Fitting an antibody Fv to a Cupriavidus DUF3077 protein

This site on the DUF3077 domain-containing protein from Cupriavidus poses a problem of mixed chemistry. A helix carries acidic, basic, polar and hydrophobic side chains close together, with a strand and loops alongside, so a binder must cover the nonpolar surface without burying charges unpaired. All structures and binding changes described here are computational predictions, not experimental observations.

Target sequence: MTDIEHDDLFRRVGYYDFRAYTQRTSNGLNQGFVLVLHHMMLGTVQSVFRAGKPQAQSAIALAMALEKLQHLVAIAAEDDLPLGSGEQSI

Starting Fv: VH: QVQLVQSGAEVKKPGASVKVSCKASGYNIYEDYTNWMRQAPGQGLEWMGWINAEYRLAKYADKFQGRVTFTLDTSISTAYMELSRLRSDDTAVYYCARMDSDTFVIDYWGQGTLVTVSS VL: DVVMTQSPLSLPVTLGQPASISCRSSQSLLHSNGITYLHWYLQKPGQSPQLLIYKVSNRFSGVPDRFSGSGSGTDFTLKISRVEAEDVGVYYCMQMTANRATFGQGTKLEIK

This is the structural model for those sequences.
Amino acid sequence: MTDIEHDDLFRRVGYYDFRAYTQRTSNGLNQGFVLVLHHMMLGTVQSVFRAGKPQAQSAIALAMALEKLQHLVAIAAEDDLPLGSGEQSI
Amino acid sequence: QVQLVQSGAEVKKPGASVKVSCKASGYNIYEDYTNWMRQAPGQGLEWMGWINAEYRLAKYADKFQGRVTFTLDTSISTAYMELSRLRSDDTAVYYCARMDSDTFVIDYWGQGTLVTVSS
Amino acid sequence: DVVMTQSPLSLPVTLGQPASISCRSSQSLLHSNGITYLHWYLQKPGQSPQLLIYKVSNRFSGVPDRFSGSGSGTDFTLKISRVEAEDVGVYYCMQMTANRATFGQGTKLEIK
């Protein structure tokens, strides 16, 4: 499995896939998101993280999502992300 | 109005531990990062690490790995830093600070907590 | 670790004159996303540090426009166009490129 891909909207690090995207809000604004898939032996865990506040321009919302994606990728390169339900101590 | 209010000054002997609290208001401590820094008298700032509740993850600067622990109690919006096996060169002002989870910038700092370690 | 080196470490300045502080990193701070996570803080005497400039050149809320930041890669500069008495303190650059921060040594700005 390749660790890093350079598609602006998609990255893979180890057993993680990351995808930045936007969705239109009910008010006609644009909300950025990062989808995270963690591929594990027993299956895939999915999480979605909101990026910034809704924006009038979709390009701005997508840029916020890309910044959050790169942040999460940097974390995943060093540590596992504890996705899903969390009763883990920190 | 973001505010971080830290616990009061502490005096400790070498070998002891200290736990500094940092109560946050005006933002959601669950989503944002809490960073910890220290500053020895007359010296510069030194980053100790951060904790994030949403990711359930803490990062520690290599120098402090194994001696420092960050915890959170999100129900009372309070972060904690505990430093163990104290030495005289741990005498410093300890700061907590917010890192905005949308910009990834440390923007607001607590007032600082003086920890004095002396025999 | 990324080492941040500031110069000068001591900066006496006459009121109303410009000041310039340099910060150099041991490796490029350009992130693959095109953002440079290089920030400037001021610690006034007896106070906590306060954010001045974030991501190289963006002034934080309430920071006067006489403060400006510039640079790229490994070389960064904070400029004060006209130093005022309230600008006295220690200035720090800081990077947070890989979710780990390092500070420069600090530059103490004083009025001559």

Numbering is sequential along each chain rather than by an antibody scheme. Initially, the light-chain CDR-L1 faces target E67 and Q70, heavy-chain Y33 and F104 meet target H71, and the heavy-chain CDR-H2 reaches from target F49 to the C-terminal loop. Each step mutates the working design, the best so far, and is compared with it.

Step 1. Heavy-chain Y33V and F104K with light-chain A98V rank lower. Originally, Y33 hydrogen-bonds to and rests against target H71, F104 covers target E67, K68 and H71, and A98 has no consistent partner. The mutant cannot be placed reliably. Losing both aromatic rings is a plausible cause, but the mutations cannot be separated.

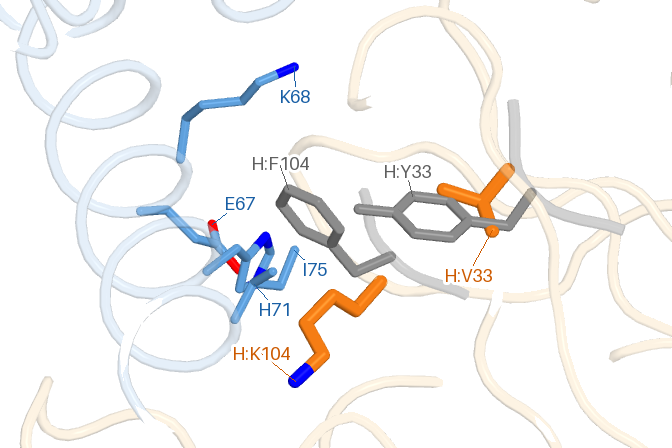
Heavy-chain F104K and Y33V, with old side chains gray, new ones orange, and target E67, K68, H71 and I75 blue. Each close-up shows one of several predicted models, with close polar atoms joined by dashes; a bond that most other predictions lack is treated as absent in the text.

Step 2. Heavy-chain R56K leaves computed binding about the same. In CDR-H2, the arginine hydrogen-bonds to the backbone of target P82 and touches P82 and I90. Lysine bonds to the target S85 backbone instead and lies along P82, S85 and Q88. This loop apparently accommodates either long cation, and the arginine stays.

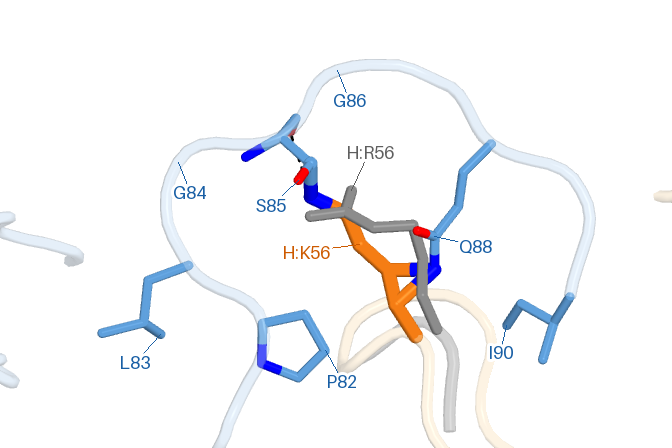
Heavy-chain R56K beside target P82, S85, Q88 and I90.

Step 3. With light-chain H31Y, the ranking is essentially unchanged. Tyrosine preserves this CDR-L1 contact with target Q70 and adds a hydrogen bond to its backbone. Meanwhile light-chain Y37 reaches target H71, but heavy-chain Y33 lets go of it, so gains and losses may cancel. The mutation is not kept.

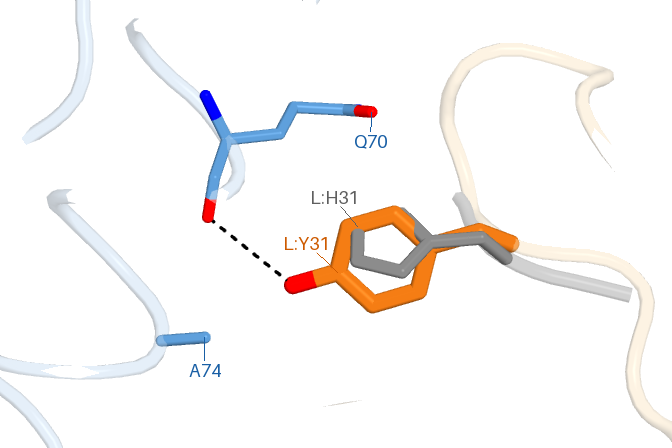
Light-chain H31Y with target Q70 and A74.

Step 4. Heavy-chain S101D is expected neither to help nor to hurt. The CDR-H3 serine only grazes target K68, whereas aspartate forms a salt bridge with it. Heavy-chain Y55 also bonds to that lysine, while heavy-chain E54 leaves target F49. The ion pair may only repay the cost of desolvating its charges, and serine remains.

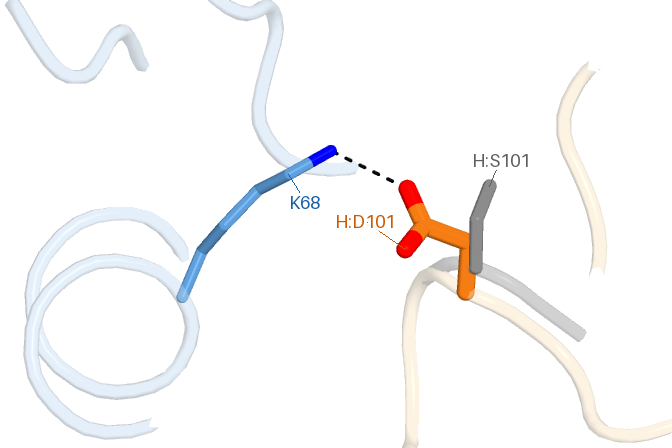
Heavy-chain S101D next to target K68.

Step 5. Combining heavy-chain Y55W with light-chain Y37D and R100Y makes little difference to the ranking. Tryptophan covers target F49, L72 and I75 as tyrosine does. Light-chain position 37 switches its hydrogen bond from target E67 to H71, and position 100 gives up its salt bridge to target E78. The whole pose shifts, so no single mutation can be called neutral, and none is adopted.

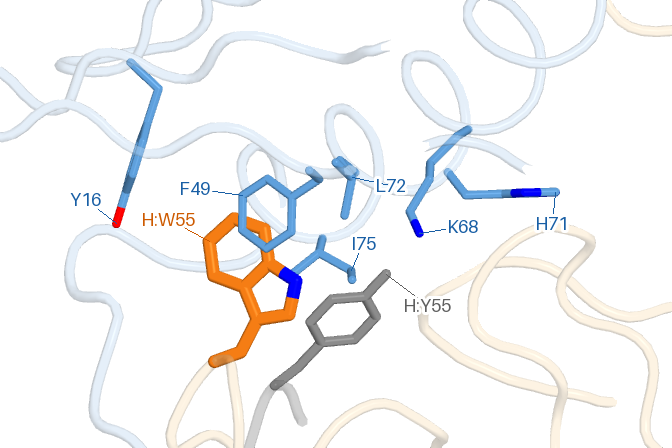
Heavy-chain Y55W among target residues including F49, L72 and I75.

Step 6. The modelled interface improves with heavy-chain Y55L. Leucine keeps this CDR-H2 position against target F49 and L72 but no longer reaches I75, which heavy-chain W50 now contacts. A compact aliphatic side chain probably fits this hydrophobic patch more comfortably, with no hydroxyl to accommodate. L55 enters the working design.

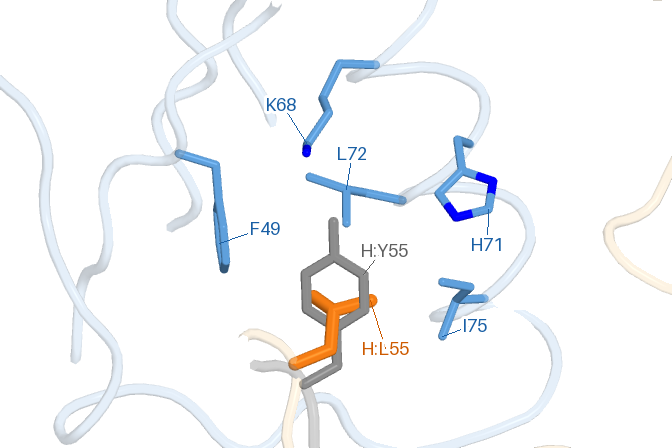
Heavy-chain Y55L facing target F49, L72 and I75.

Step 7. Heavy-chain L55W sends computed binding sharply down. In place of leucine's packing against target F49 and L72, there is no dependable pose to inspect. Excess bulk is a reasonable guess. Tryptophan is tolerated in step 5, but there it is compared with tyrosine and comes with other mutations and a shifted pose.

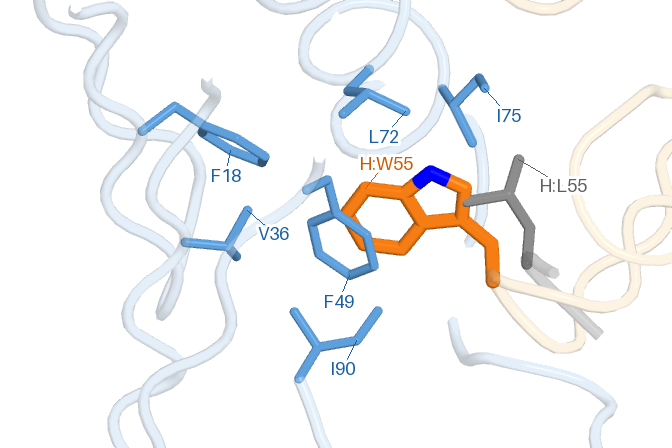
Heavy-chain L55W with target F18, V36, F49, L72 and I75.

Step 8. Heavy-chain F104I is expected to hurt. The CDR-H3 phenylalanine spans target E67, K68 and H71, while isoleucine reaches only H71. Light-chain Y37 also loses its packing against target E67, and a new salt bridge from heavy-chain D102 to target K68 does not compensate. A flat ring seems to suit this helix surface better than a branched chain.

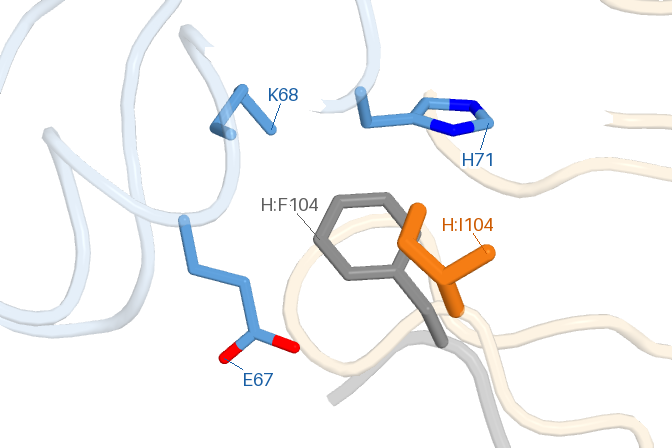
Heavy-chain F104I alongside target E67, K68 and H71.

Step 9. Light-chain Y37H ranks level with the working design. Histidine retains the hydrogen bond from CDR-L1 to target E67, though not tyrosine's packing against it, and nearby light-chain H31 gains a hydrogen bond to target Q70. A smaller donor appears adequate but offers no clear advantage, so tyrosine stays.

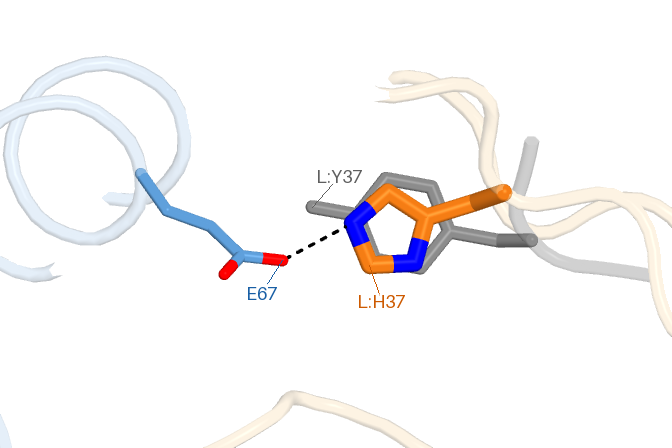
Light-chain Y37H near target E67.

Step 10. Computed binding goes down with heavy-chain W50M. The CDR-H2 tryptophan lies against target I75, whereas methionine finds no lasting contact, and nothing else changes. The broad, rigid indole probably supplies a hydrophobic surface that a flexible chain cannot hold in place.

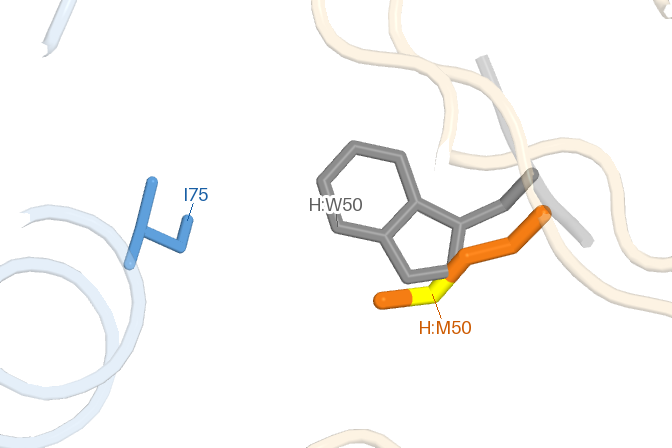
Heavy-chain W50M beside target I75.

Step 11. Light-chain I35D makes the modelled interface deteriorate. Isoleucine in CDR-L1 rests against target E67, and aspartate puts a second negative charge beside that glutamate. Repulsion is the likely explanation, although heavy-chain Y33 also loses target H71 and heavy-chain F104 loses target E67.

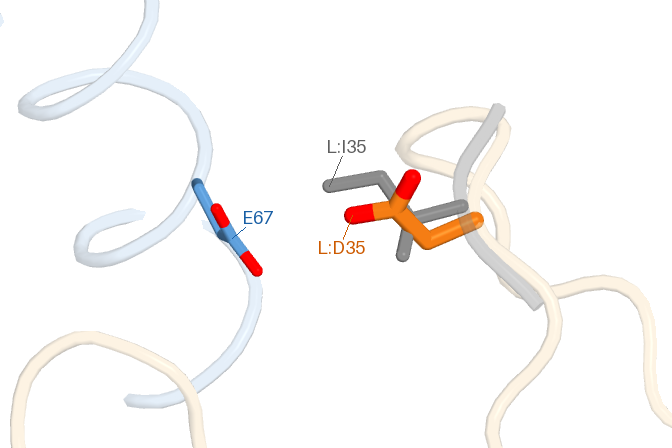
Light-chain I35D with target E67.

Step 12. After heavy-chain F104W, computed binding holds roughly steady. Of phenylalanine's partners, target E67, K68 and H71, tryptophan keeps only H71. Isoleucine does the same yet ranks lower, so these contacts do not explain the difference. Aromatic character may matter more than the span of contact. Phenylalanine is retained.

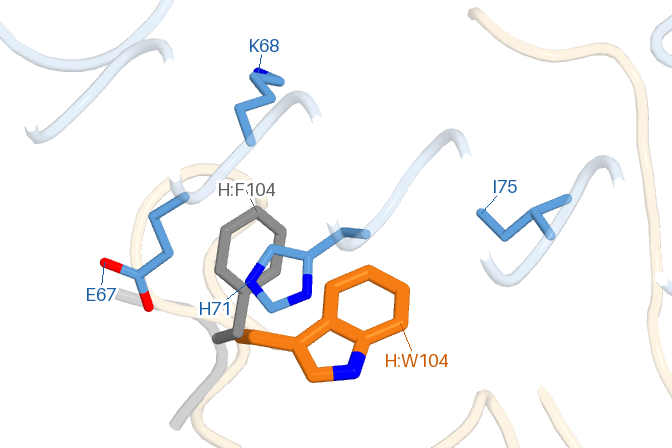
Heavy-chain F104W near target E67, K68, H71 and I75.

Step 13. Light-chain H31S ranks higher. Histidine touches target Q70, serine has no persistent target contact, and heavy-chain D102 loses its hydrogen bond to the target G52 backbone. The contacts do not account for the gain. A small residue might let CDR-L1 settle more easily than histidine or tyrosine does. S31 is carried forward.

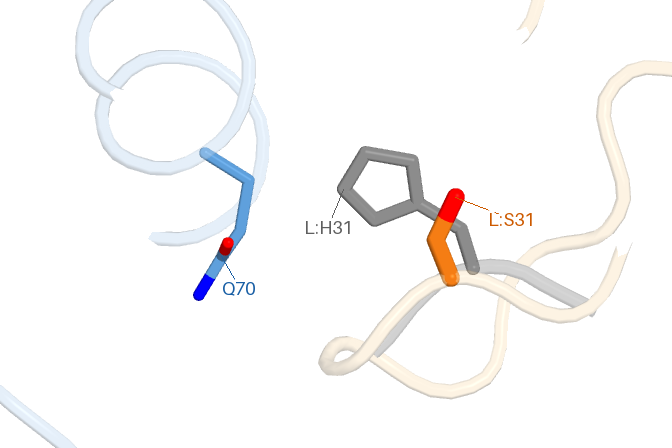
Light-chain H31S next to target Q70.

Step 14. With heavy-chain M99Q and light-chain N33S and M96I together, computed binding goes up. Neither methionine contacts the target consistently, nor does the new isoleucine, and the glutamine just brushes target H71. Serine keeps asparagine's contact with target Q70. Elsewhere, light-chain A98 meets target H71, heavy-chain L57 regains target D79, and heavy-chain D102 recovers its bond to target G52, although heavy-chain Y33 stops packing against H71. The benefit may be indirect and belongs to the set, all of which joins the working design.

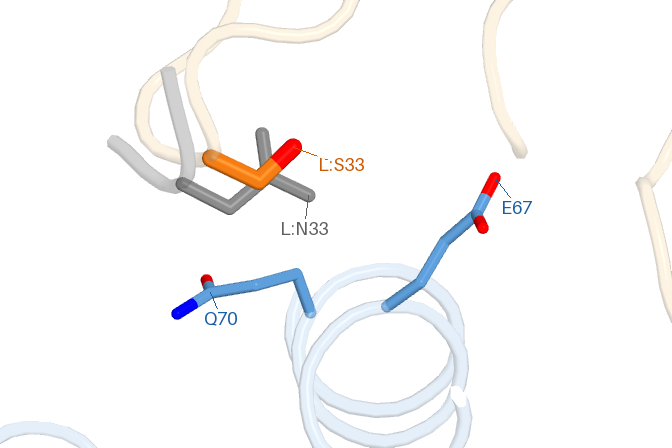
Light-chain N33S with target E67 and Q70.

Step 15. Light-chain Y37W ranks far lower. Tryptophan still lies against target E67 but loses tyrosine's hydrogen bond to it. Histidine keeps that bond, and the aspartate in step 5 finds another with target H71, so the likely trouble is a bulky ring making no polar contact with the helix.

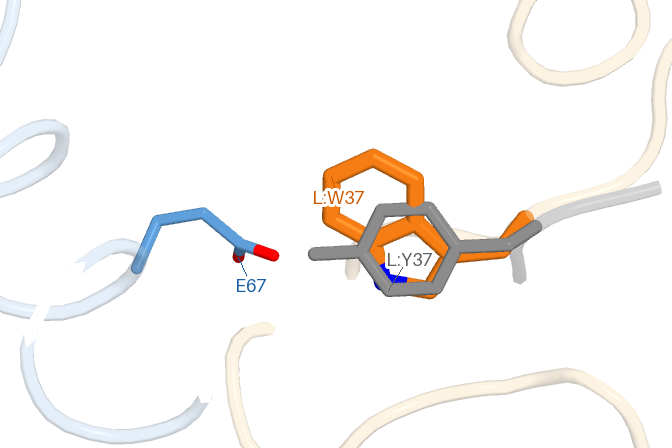
Light-chain Y37W beside target E67.

Step 16. Heavy-chain R56I and D102W with light-chain S32Q are expected to hurt considerably. Isoleucine stays against target P82 but cannot reproduce arginine's bond to its backbone. Tryptophan covers target G52 and K53, giving up aspartate's backbone hydrogen bond to the first and salt bridge to the second. Glutamine bonds to target R11 in place of Q70. Trading polar pairings for simple packing may be the cost, though no mutation is isolated.

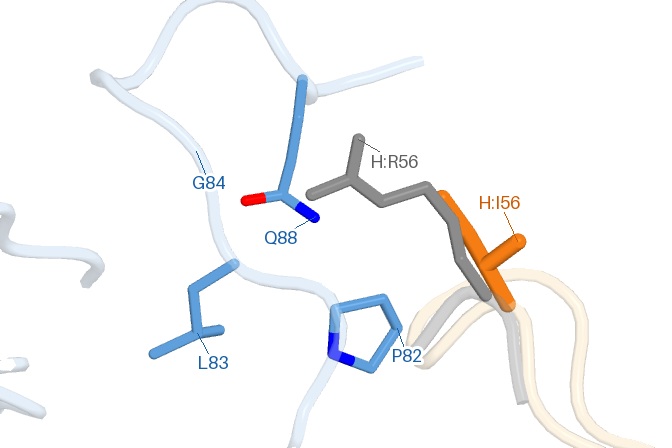
Heavy-chain R56I by target P82, L83, G84 and Q88.

Step 17. Under heavy-chain Y33T, D102I and F104R, the modelled interface deteriorates severely. Threonine loses tyrosine's hydrogen bond to target H71. Isoleucine touches target A51, G52, M64 and K68 but forfeits aspartate's polar links, and arginine keeps only H71 of phenylalanine's partners. Heavy-chain L55 also moves from target F49 and L72 to I75. The blame cannot be apportioned, but the added hydrophobic contact evidently does not rescue the set.

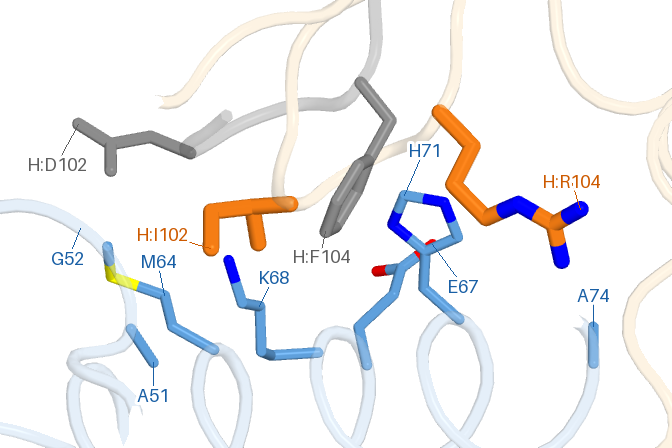
Heavy-chain D102I and F104R with target A51, G52, M64, E67, K68 and H71.

The best design overall is the one from step 14, which ranks far higher than the start and has a confidently predicted interface. It carries heavy-chain Y55L and M99Q and light-chain H31S, N33S and M96I.

Final Fv: VH: QVQLVQSGAEVKKPGASVKVSCKASGYNIYEDYTNWMRQAPGQGLEWMGWINAELRLAKYADKFQGRVTFTLDTSISTAYMELSRLRSDDTAVYYCARQDSDTFVIDYWGQGTLVTVSS VL: DVVMTQSPLSLPVTLGQPASISCRSSQSLLSSSGITYLHWYLQKPGQSPQLLIYKVSNRFSGVPDRFSGSGSGTDFTLKISRVEAEDVGVYYCMQITANRATFGQGTKLEIK

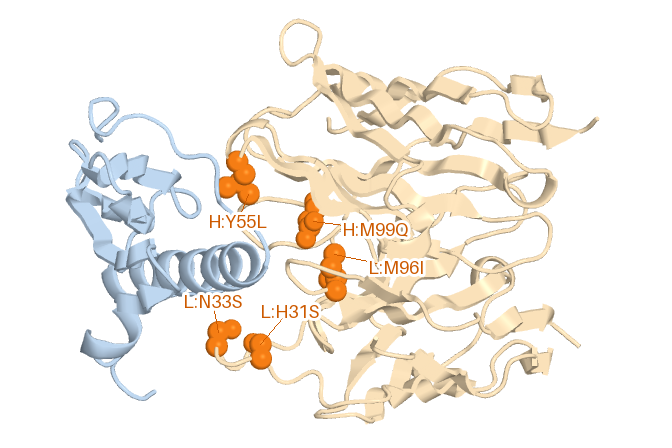
The final complex, with the target pale blue, the binder pale orange and side chains that differ from the start as orange spheres.

For this target, the predictions favor hydrophobic side chains of carefully matched size. On the heavy chain, that means a compact leucine at 55 against target F49 and L72, tryptophan at 50 against target I75, and an aromatic ring at 104 beside target H71. Around target E67 they favor a hydrogen-bonding tyrosine or histidine at light-chain 37 and isoleucine over an acid at light-chain 35. Near target Q70, serine at light-chain 31 is preferred to a ring.

Polar pairings surround this core, with less direct support. Heavy-chain Y33 bonds to target H71, heavy-chain D102 to target G52 and K53, and light-chain S32 to target Q70, but these are mutated only in combinations. Either arginine or lysine at heavy-chain 56 can bond to the target's loop backbone. Heavy-chain E31 pairs with target R50, heavy-chain K59 with target E78 and D79, and light-chain K55 and R100 with target E67 and E78 respectively, none of them tested alone.

The predictions argue against tryptophan in place of heavy-chain L55 or light-chain Y37, a negative charge at light-chain 35, nonaromatic replacements at heavy-chain 50 or 104, and removing several polar links at once. An extra hydrogen bond or salt bridge does not by itself raise computed binding here, and a smaller side chain sometimes does.